The starting design was a nanobody of 118 residues, modelled against the side of an HU domain-containing protein on a site made of both helix and loop. Residues are numbered sequentially along each chain, rather than by an antibody scheme.

Target sequence: MAIKFTVVEKPQPGVAGGGIKKWYAQAVSAGELTIDDMVKQIEKFSALSEADIKGVLVALENVAQEALANGYMVRLEKLGTLYPTLSSGGAATEKDFNQSLIKSVGVNYRPGKRILDSMTAAGFEKAK

Starting nanobody: QVQLQESGGGLVQAGGSLRLSCAGSGRISSSYILAWFRQAPGKEREFVSSIYWSDGFTVYRDSVKGRFTIARDNAANAVYLQMNSLKPEDTAVYYCAAQDFRTFRDYWGQGTQVTVSS

The two are predicted to dock like this:
Amino acid sequence: MAIKFTVVEKPQPGVAGGGIKKWYAQAVSAGELTIDDMVKQIEKFSALSEADIKGVLVALENVAQEALANGYMVRLEKLGTLYPTLSSGGAATEKDFNQSLIKSVGVNYRPGKRILDSMTAAGFEKAK
Amino acid sequence: QVQLQESGGGLVQAGGSLRLSCAGSGRISSSYILAWFRQAPGKEREFVSSIYWSDGFTVYRDSVKGRFTIARDNAANAVYLQMNSLKPEDTAVYYCAAQDFRTFRDYWGQGTQVTVSS
């Protein structure tokens, strides 16, 4: 199984004025793997029940949510790291900055190296 | 595409040791988890131990922790279960199993009998 892609024509990313249009790969989703799907896979080769596994995974989500809301990075080893981000408008001086300038919150994800290596090793396949 | 063959079962006295082997024929890659299960007469098959092929992370059933050790040998394409301090309640047919995370397919061996007498 490989990452499927289509090809799309678009302006060159990172080139002032867009350069000339070129054809680029765009990933195509193979579907969705849910928490419930993962619980079934993990249960088969573990000493834990589905209920216990689901309980742990839901608890992990809750703990990670609270940690991010409090400004912590969440490090998941092989999966990589989640960290909170902010977007704000600017103030002319530091003294003039007001919390009302904050536009939005976000979460960035930095993948673990082993995940990226595994995806590259699995290869790519053009979608039909 | 993976075939599994167990060996090393037999009759042993309580307190004794046995080492089970599971030889794989076919490619075992980093996407596999290998495991031992057992089934005693009249009981359901139960998980014993597992090992992730990629990094060697291991999991044990509580009742075997400290007595059983699962190990892998990537070069030999094999998994082992070292069973020490055996008890009569460890008597069962032991199965080697594998799951490929990429295809979600399971593979099972035919089983090897372990009998622990008092």

The nanobody gathered around the target's loop residue F45, enclosing it with I33 and A35 of CDR1, F37 and F47 of the framework, and A97 and Q99 of CDR3. Its F47 also lay against target S46 and A47. Nearby, binder Q99 formed a hydrogen bond with the target's helical Q41, on which binder F104 also rested. Salt bridges joined binder D55 to target K78 and binder D106 to target K44.

All structures and effects described here are model predictions, and none has been tested experimentally. Each candidate was made from, and compared with, the best design so far, called the baseline. Swaps always refer to the nanobody.

With A97S/Q99E, predicted binding moved steeply downward. Both CDR3 positions had lined the pocket for target F45, and the candidate could not be placed on the target with confidence. A hydroxyl and a negative charge beside a phenyl ring may have been costly to shield from water, although their effects could not be separated.

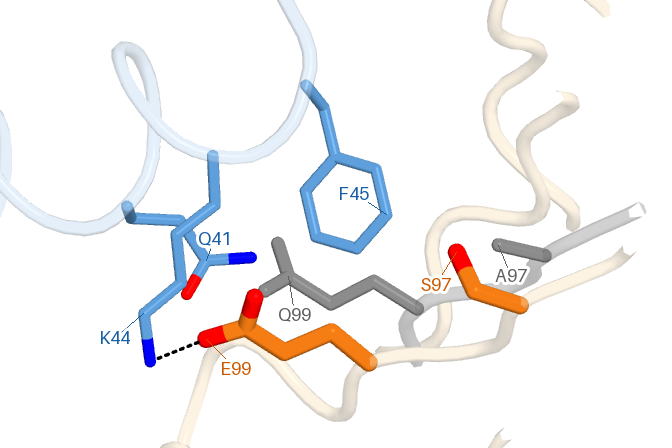
The A97S/Q99E swaps are shown near target Q41, K44 and F45, with old side chains in gray, new ones in orange and target residues in blue, as in all the close-ups. In every panel, a dashed line is a polar contact in that particular model; some don't hold up in repeat predictions, and the text doesn't count them.

When the binder took on A98V/Q99M, its expected engagement with the target was impaired. A98 had only grazed target F45, whereas Q99 had both leaned on that ring and hydrogen bonded to target Q41. Methionine lacks glutamine's amide and valine adds branched bulk, either of which might explain why no reliable pose emerged.

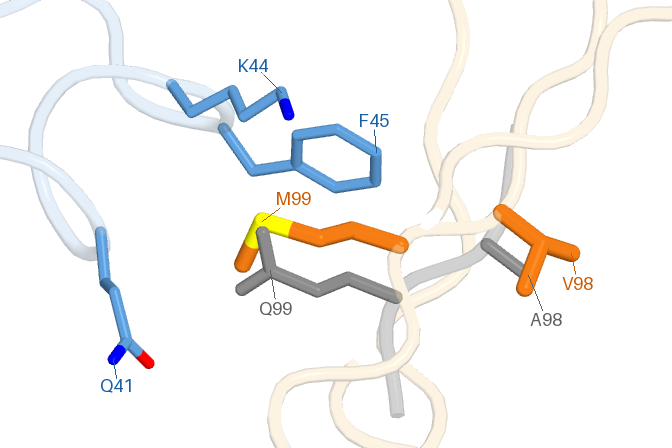
The A98V/Q99M swaps are shown with target Q41, K44 and F45.

The predicted change in binding for A35S/D106N was a large decrease. Serine put a polar group where A35 had met target F45, while asparagine kept the shape of D106 but removed the charge that paired with target K44. The model found no dependable arrangement, suggesting that even modest chemical changes could unsettle this site.

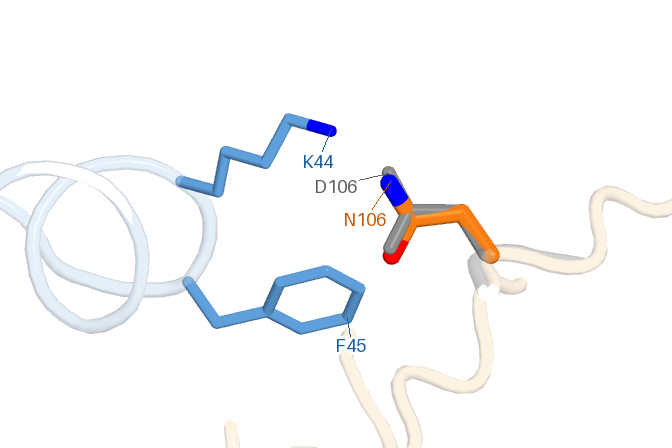
D106N is laid onto the earlier design's pose, beside target K44 and F45.

For Q99L/F104L, the computed verdict was a loss. Both original residues had contacted target Q41, and Q99 had also bordered target F45. Leucine offers neither an amide nor a flat ring, but with the candidate's position uncertain, the cause remained open.

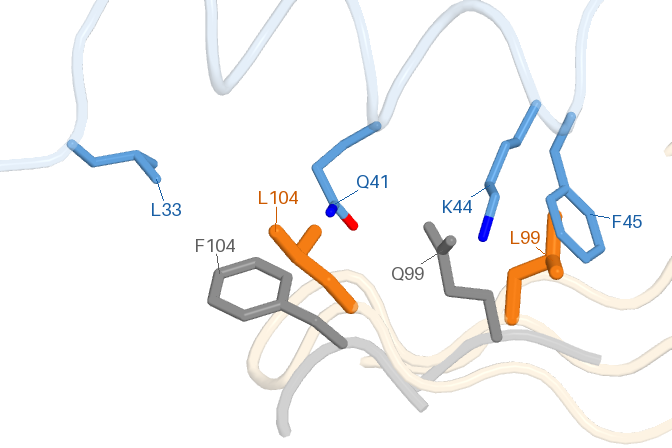
Q99L/F104L is laid onto the earlier design's pose, with the target's L33, Q41, K44 and F45.

F101L shifted predicted binding upward, and this candidate became the baseline. Neither the phenylalanine nor the leucine at this CDR3 position kept a steady contact with the target, so the contacts did not explain the gain. An indirect effect on the loop's conformation was one possibility. In the new baseline, Q99 still lay against target F45, though its hydrogen bond to target Q41 was no longer evident.

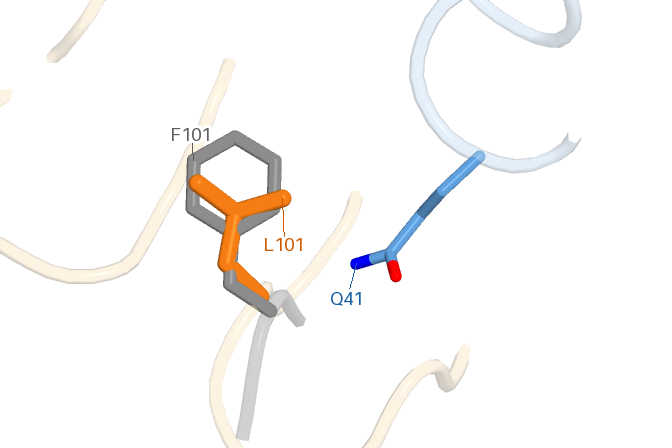
F101L is shown in relation to target Q41.

Once the binder carried D55E/Q99I, its modelled engagement was severely impaired, and its placement became unreliable. D55 in CDR2 had paired with target K78, and glutamate retained the charge needed for that. Isoleucine was the more drastic substitution, bringing a branch close to the backbone where the flexible Q99 had met target F45. It was therefore the likelier cause, though the pair alone could not establish this.

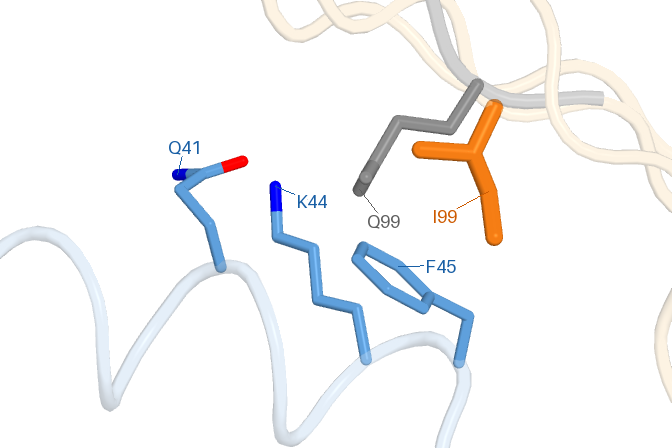
Q99I is shown with target Q41, K44 and F45.

A35K/R102M brought a large decrease in predicted binding. The small A35 had sat against target F45, and R102 in CDR3 against target M1. Methionine could in principle preserve a nonpolar contact, whereas a long, charged lysine seemed ill suited to a pocket holding a phenyl ring. No trustworthy pose was available to confirm that reading.

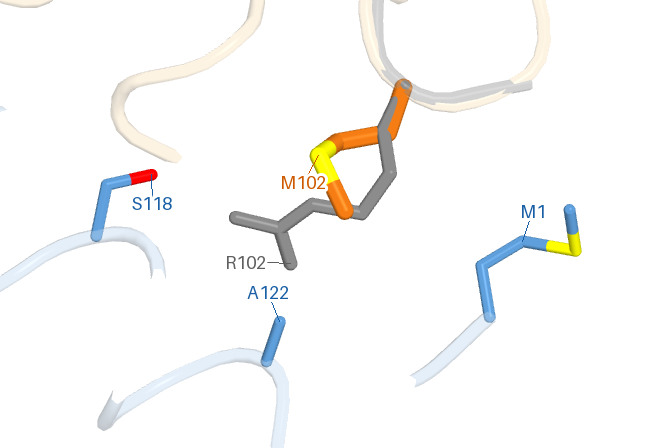
R102M is laid onto the earlier design's pose, near target M1, S118 and A122.

The verdict on L101S/F104L was a predicted loss. L101 had made no lasting contact, and its serine replacement just brushed target Q41. At position 104, leucine rested on Q41 as phenylalanine had. These contacts revealed little about the decline, which may have included giving up whatever indirect benefit L101 provided.

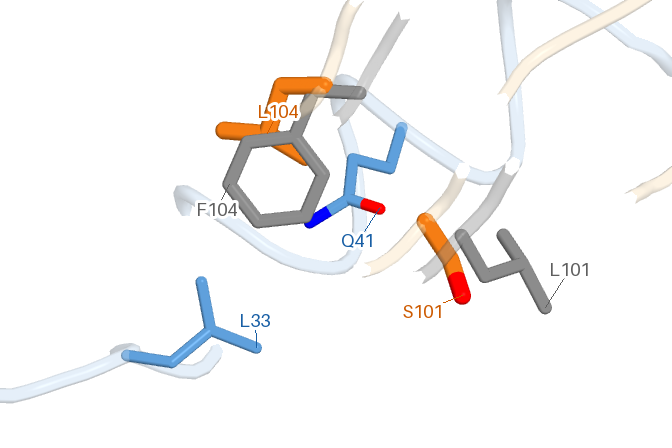
The L101S/F104L swaps are shown with the target's L33 and Q41.

Under D55Y/L101R, computed binding turned sharply downward, and no convincing pose remained. Tyrosine removed the charge with which D55 had bridged to target K78. Arginine, at a position without a steady contact, added positive charge to a binder facing a site already rich in it. Both swaps plausibly weakened the electrostatic match.

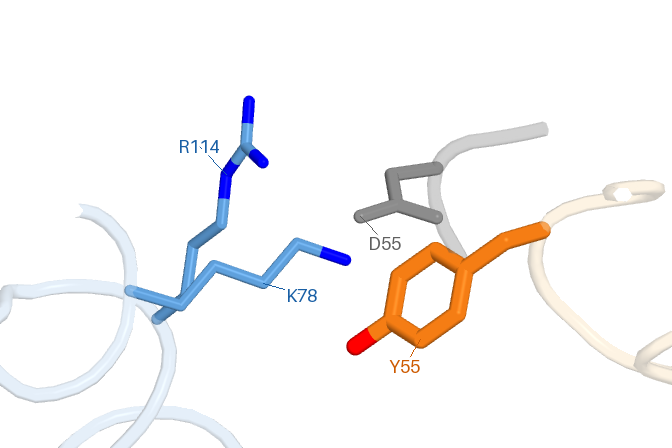
D55Y is shown beside target K78 and R114.

When the binder took on D55E/F104T, its predicted engagement was enhanced, and both swaps passed into the baseline. E55 kept the salt bridge to target K78 with a longer side chain. T104 only skimmed target Q41 and K44, where F104 had rested on Q41, so an aromatic ring there appeared dispensable. Neither swap could be credited alone, but the tolerance of E55 here strengthened the suspicion that Q99I had driven the earlier decline.

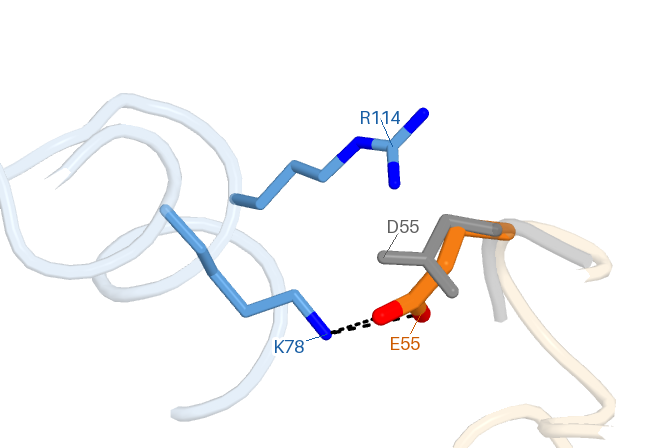
D55E is shown beside target K78 and R114.

The expected change in binding for S50T/D106T was a large decrease. S50 in CDR2 had been at the fringe of target F45, where an extra methyl group might crowd the pocket. Threonine at position 106 could not reproduce the salt bridge to target K44. As with the earlier candidate lacking this charge, the model failed to settle on a pose.

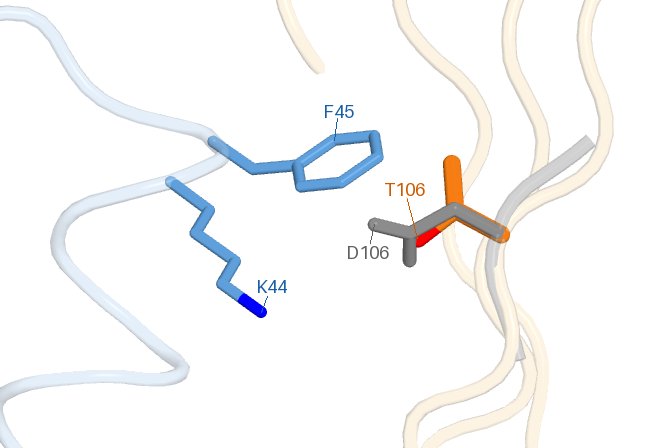
D106T is shown with target K44 and F45.

For S54I/L101I, the modelled verdict was a heavy loss, without a credible placement. In the baseline, S54 in CDR2 had lightly touched target K78, and L101 had done the same with target Q41. Such faint contacts explained little. Isoleucine may have been a poor neighbour for the charged lysine, or its branching may have disturbed either loop.

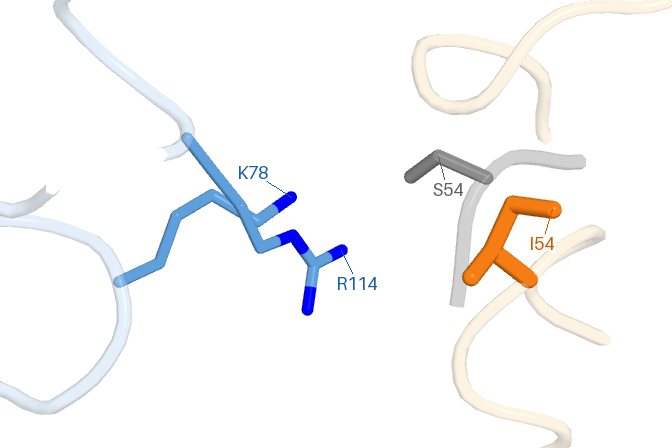
S54I is shown near target K78 and R114.

With I33L/S54D, predicted binding moved upward, and the pair was carried into the baseline. L33 in CDR1 lay against target F45 as isoleucine had, preserving the pocket's nonpolar lining. D54 exchanged serine's glancing contact with target K78 for a salt bridge to target R114, on a helix. That new pairing offered the most evident explanation, although a better fit by leucine could also have contributed.

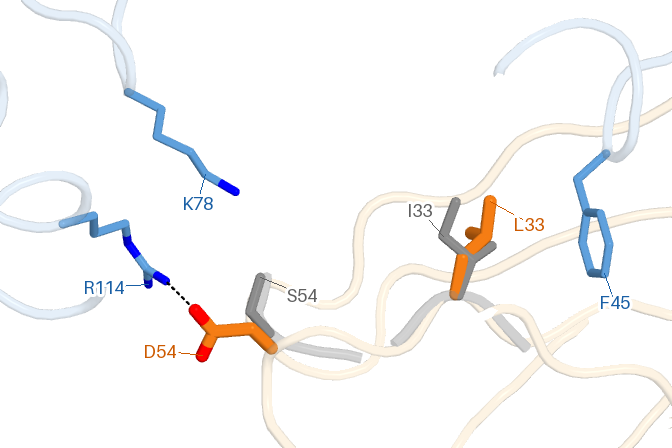
The I33L/S54D swaps are shown with target F45, K78 and R114.

When the binder received D106A alone, its expected engagement was severely impaired. Alanine removed the carboxylate that had paired with target K44, and the complex could no longer be modelled with confidence. This swap isolated position 106 and, in agreement with the asparagine and threonine candidates, suggested that the salt bridge helped to anchor the nanobody.

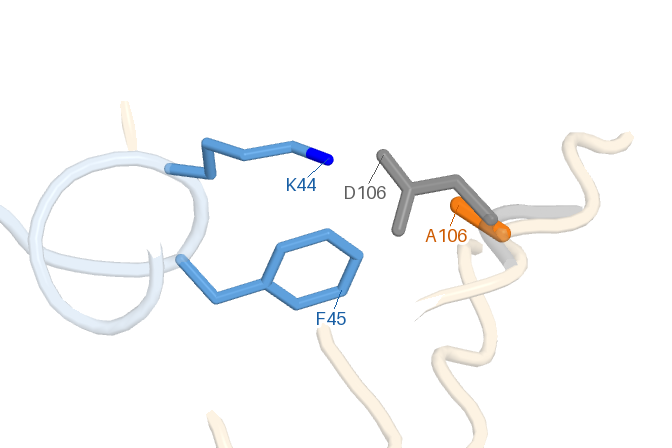
D106A is laid onto the earlier design's pose, beside target K44 and F45.

The computed change in binding for A35Y/A97K was a large decrease, again with no dependable pose. Both alanines had contacted target F45 while taking up very little room. A bulky tyrosine and a charged lysine probably intruded on the space that the target's ring needed.

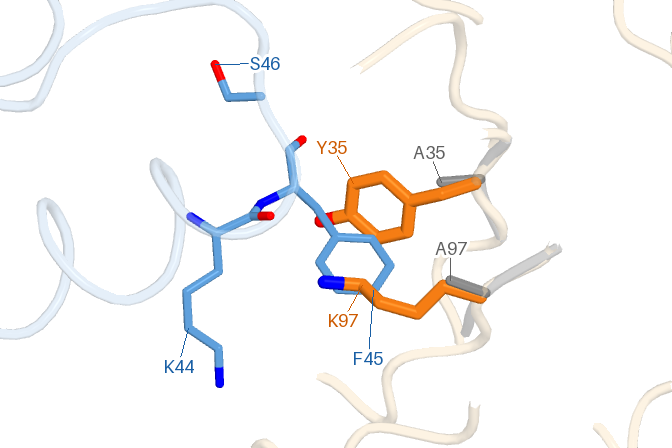
A35Y/A97K is laid onto the earlier design's pose, with target K44, F45 and S46.

The best design overall therefore combined I33L, S54D, D55E, F101L and F104T. It was predicted to bind far better than the starting nanobody, although confidence in its interface was only moderate.

Final nanobody: QVQLQESGGGLVQAGGSLRLSCAGSGRISSSYLLAWFRQAPGKEREFVSSIYWDEGFTVYRDSVKGRFTIARDNAANAVYLQMNSLKPEDTAVYYCAAQDLRTTRDYWGQGTQVTVSS

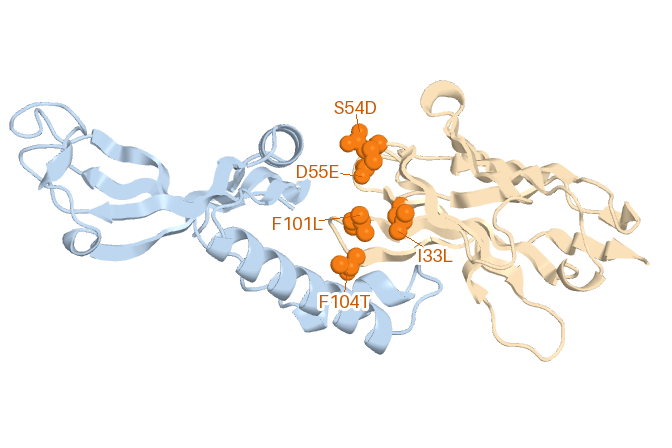
The whole final complex is shown with the target in pale blue, the binder in pale orange and the side chains that differ from the start as orange spheres.

Taken together, the predictions favored a binder that enclosed target F45 in a largely nonpolar pocket and met the surrounding positive charges with acidic side chains. The pocket comprised the binder's aliphatic L33, the small A35 and A97, Q99, and the aromatic F37 and F47, the last two never varied. Every candidate that altered position 35, 97 or 99 fared worse, though always with a second swap present. The favored charge pairs were binder D106 with target K44, E55 with target K78, and D54 with target R114, of which D106 had the most direct support. At the periphery, binder R102 and T103 lay against target A122 and M1 respectively, leucine was preferred at position 101 for reasons the contacts left unclear, and position 104 needed no ring. The predictions argued against adding bulk, charge or hydroxyl groups to the pocket, and against removing the acidic groups that faced the target's lysines.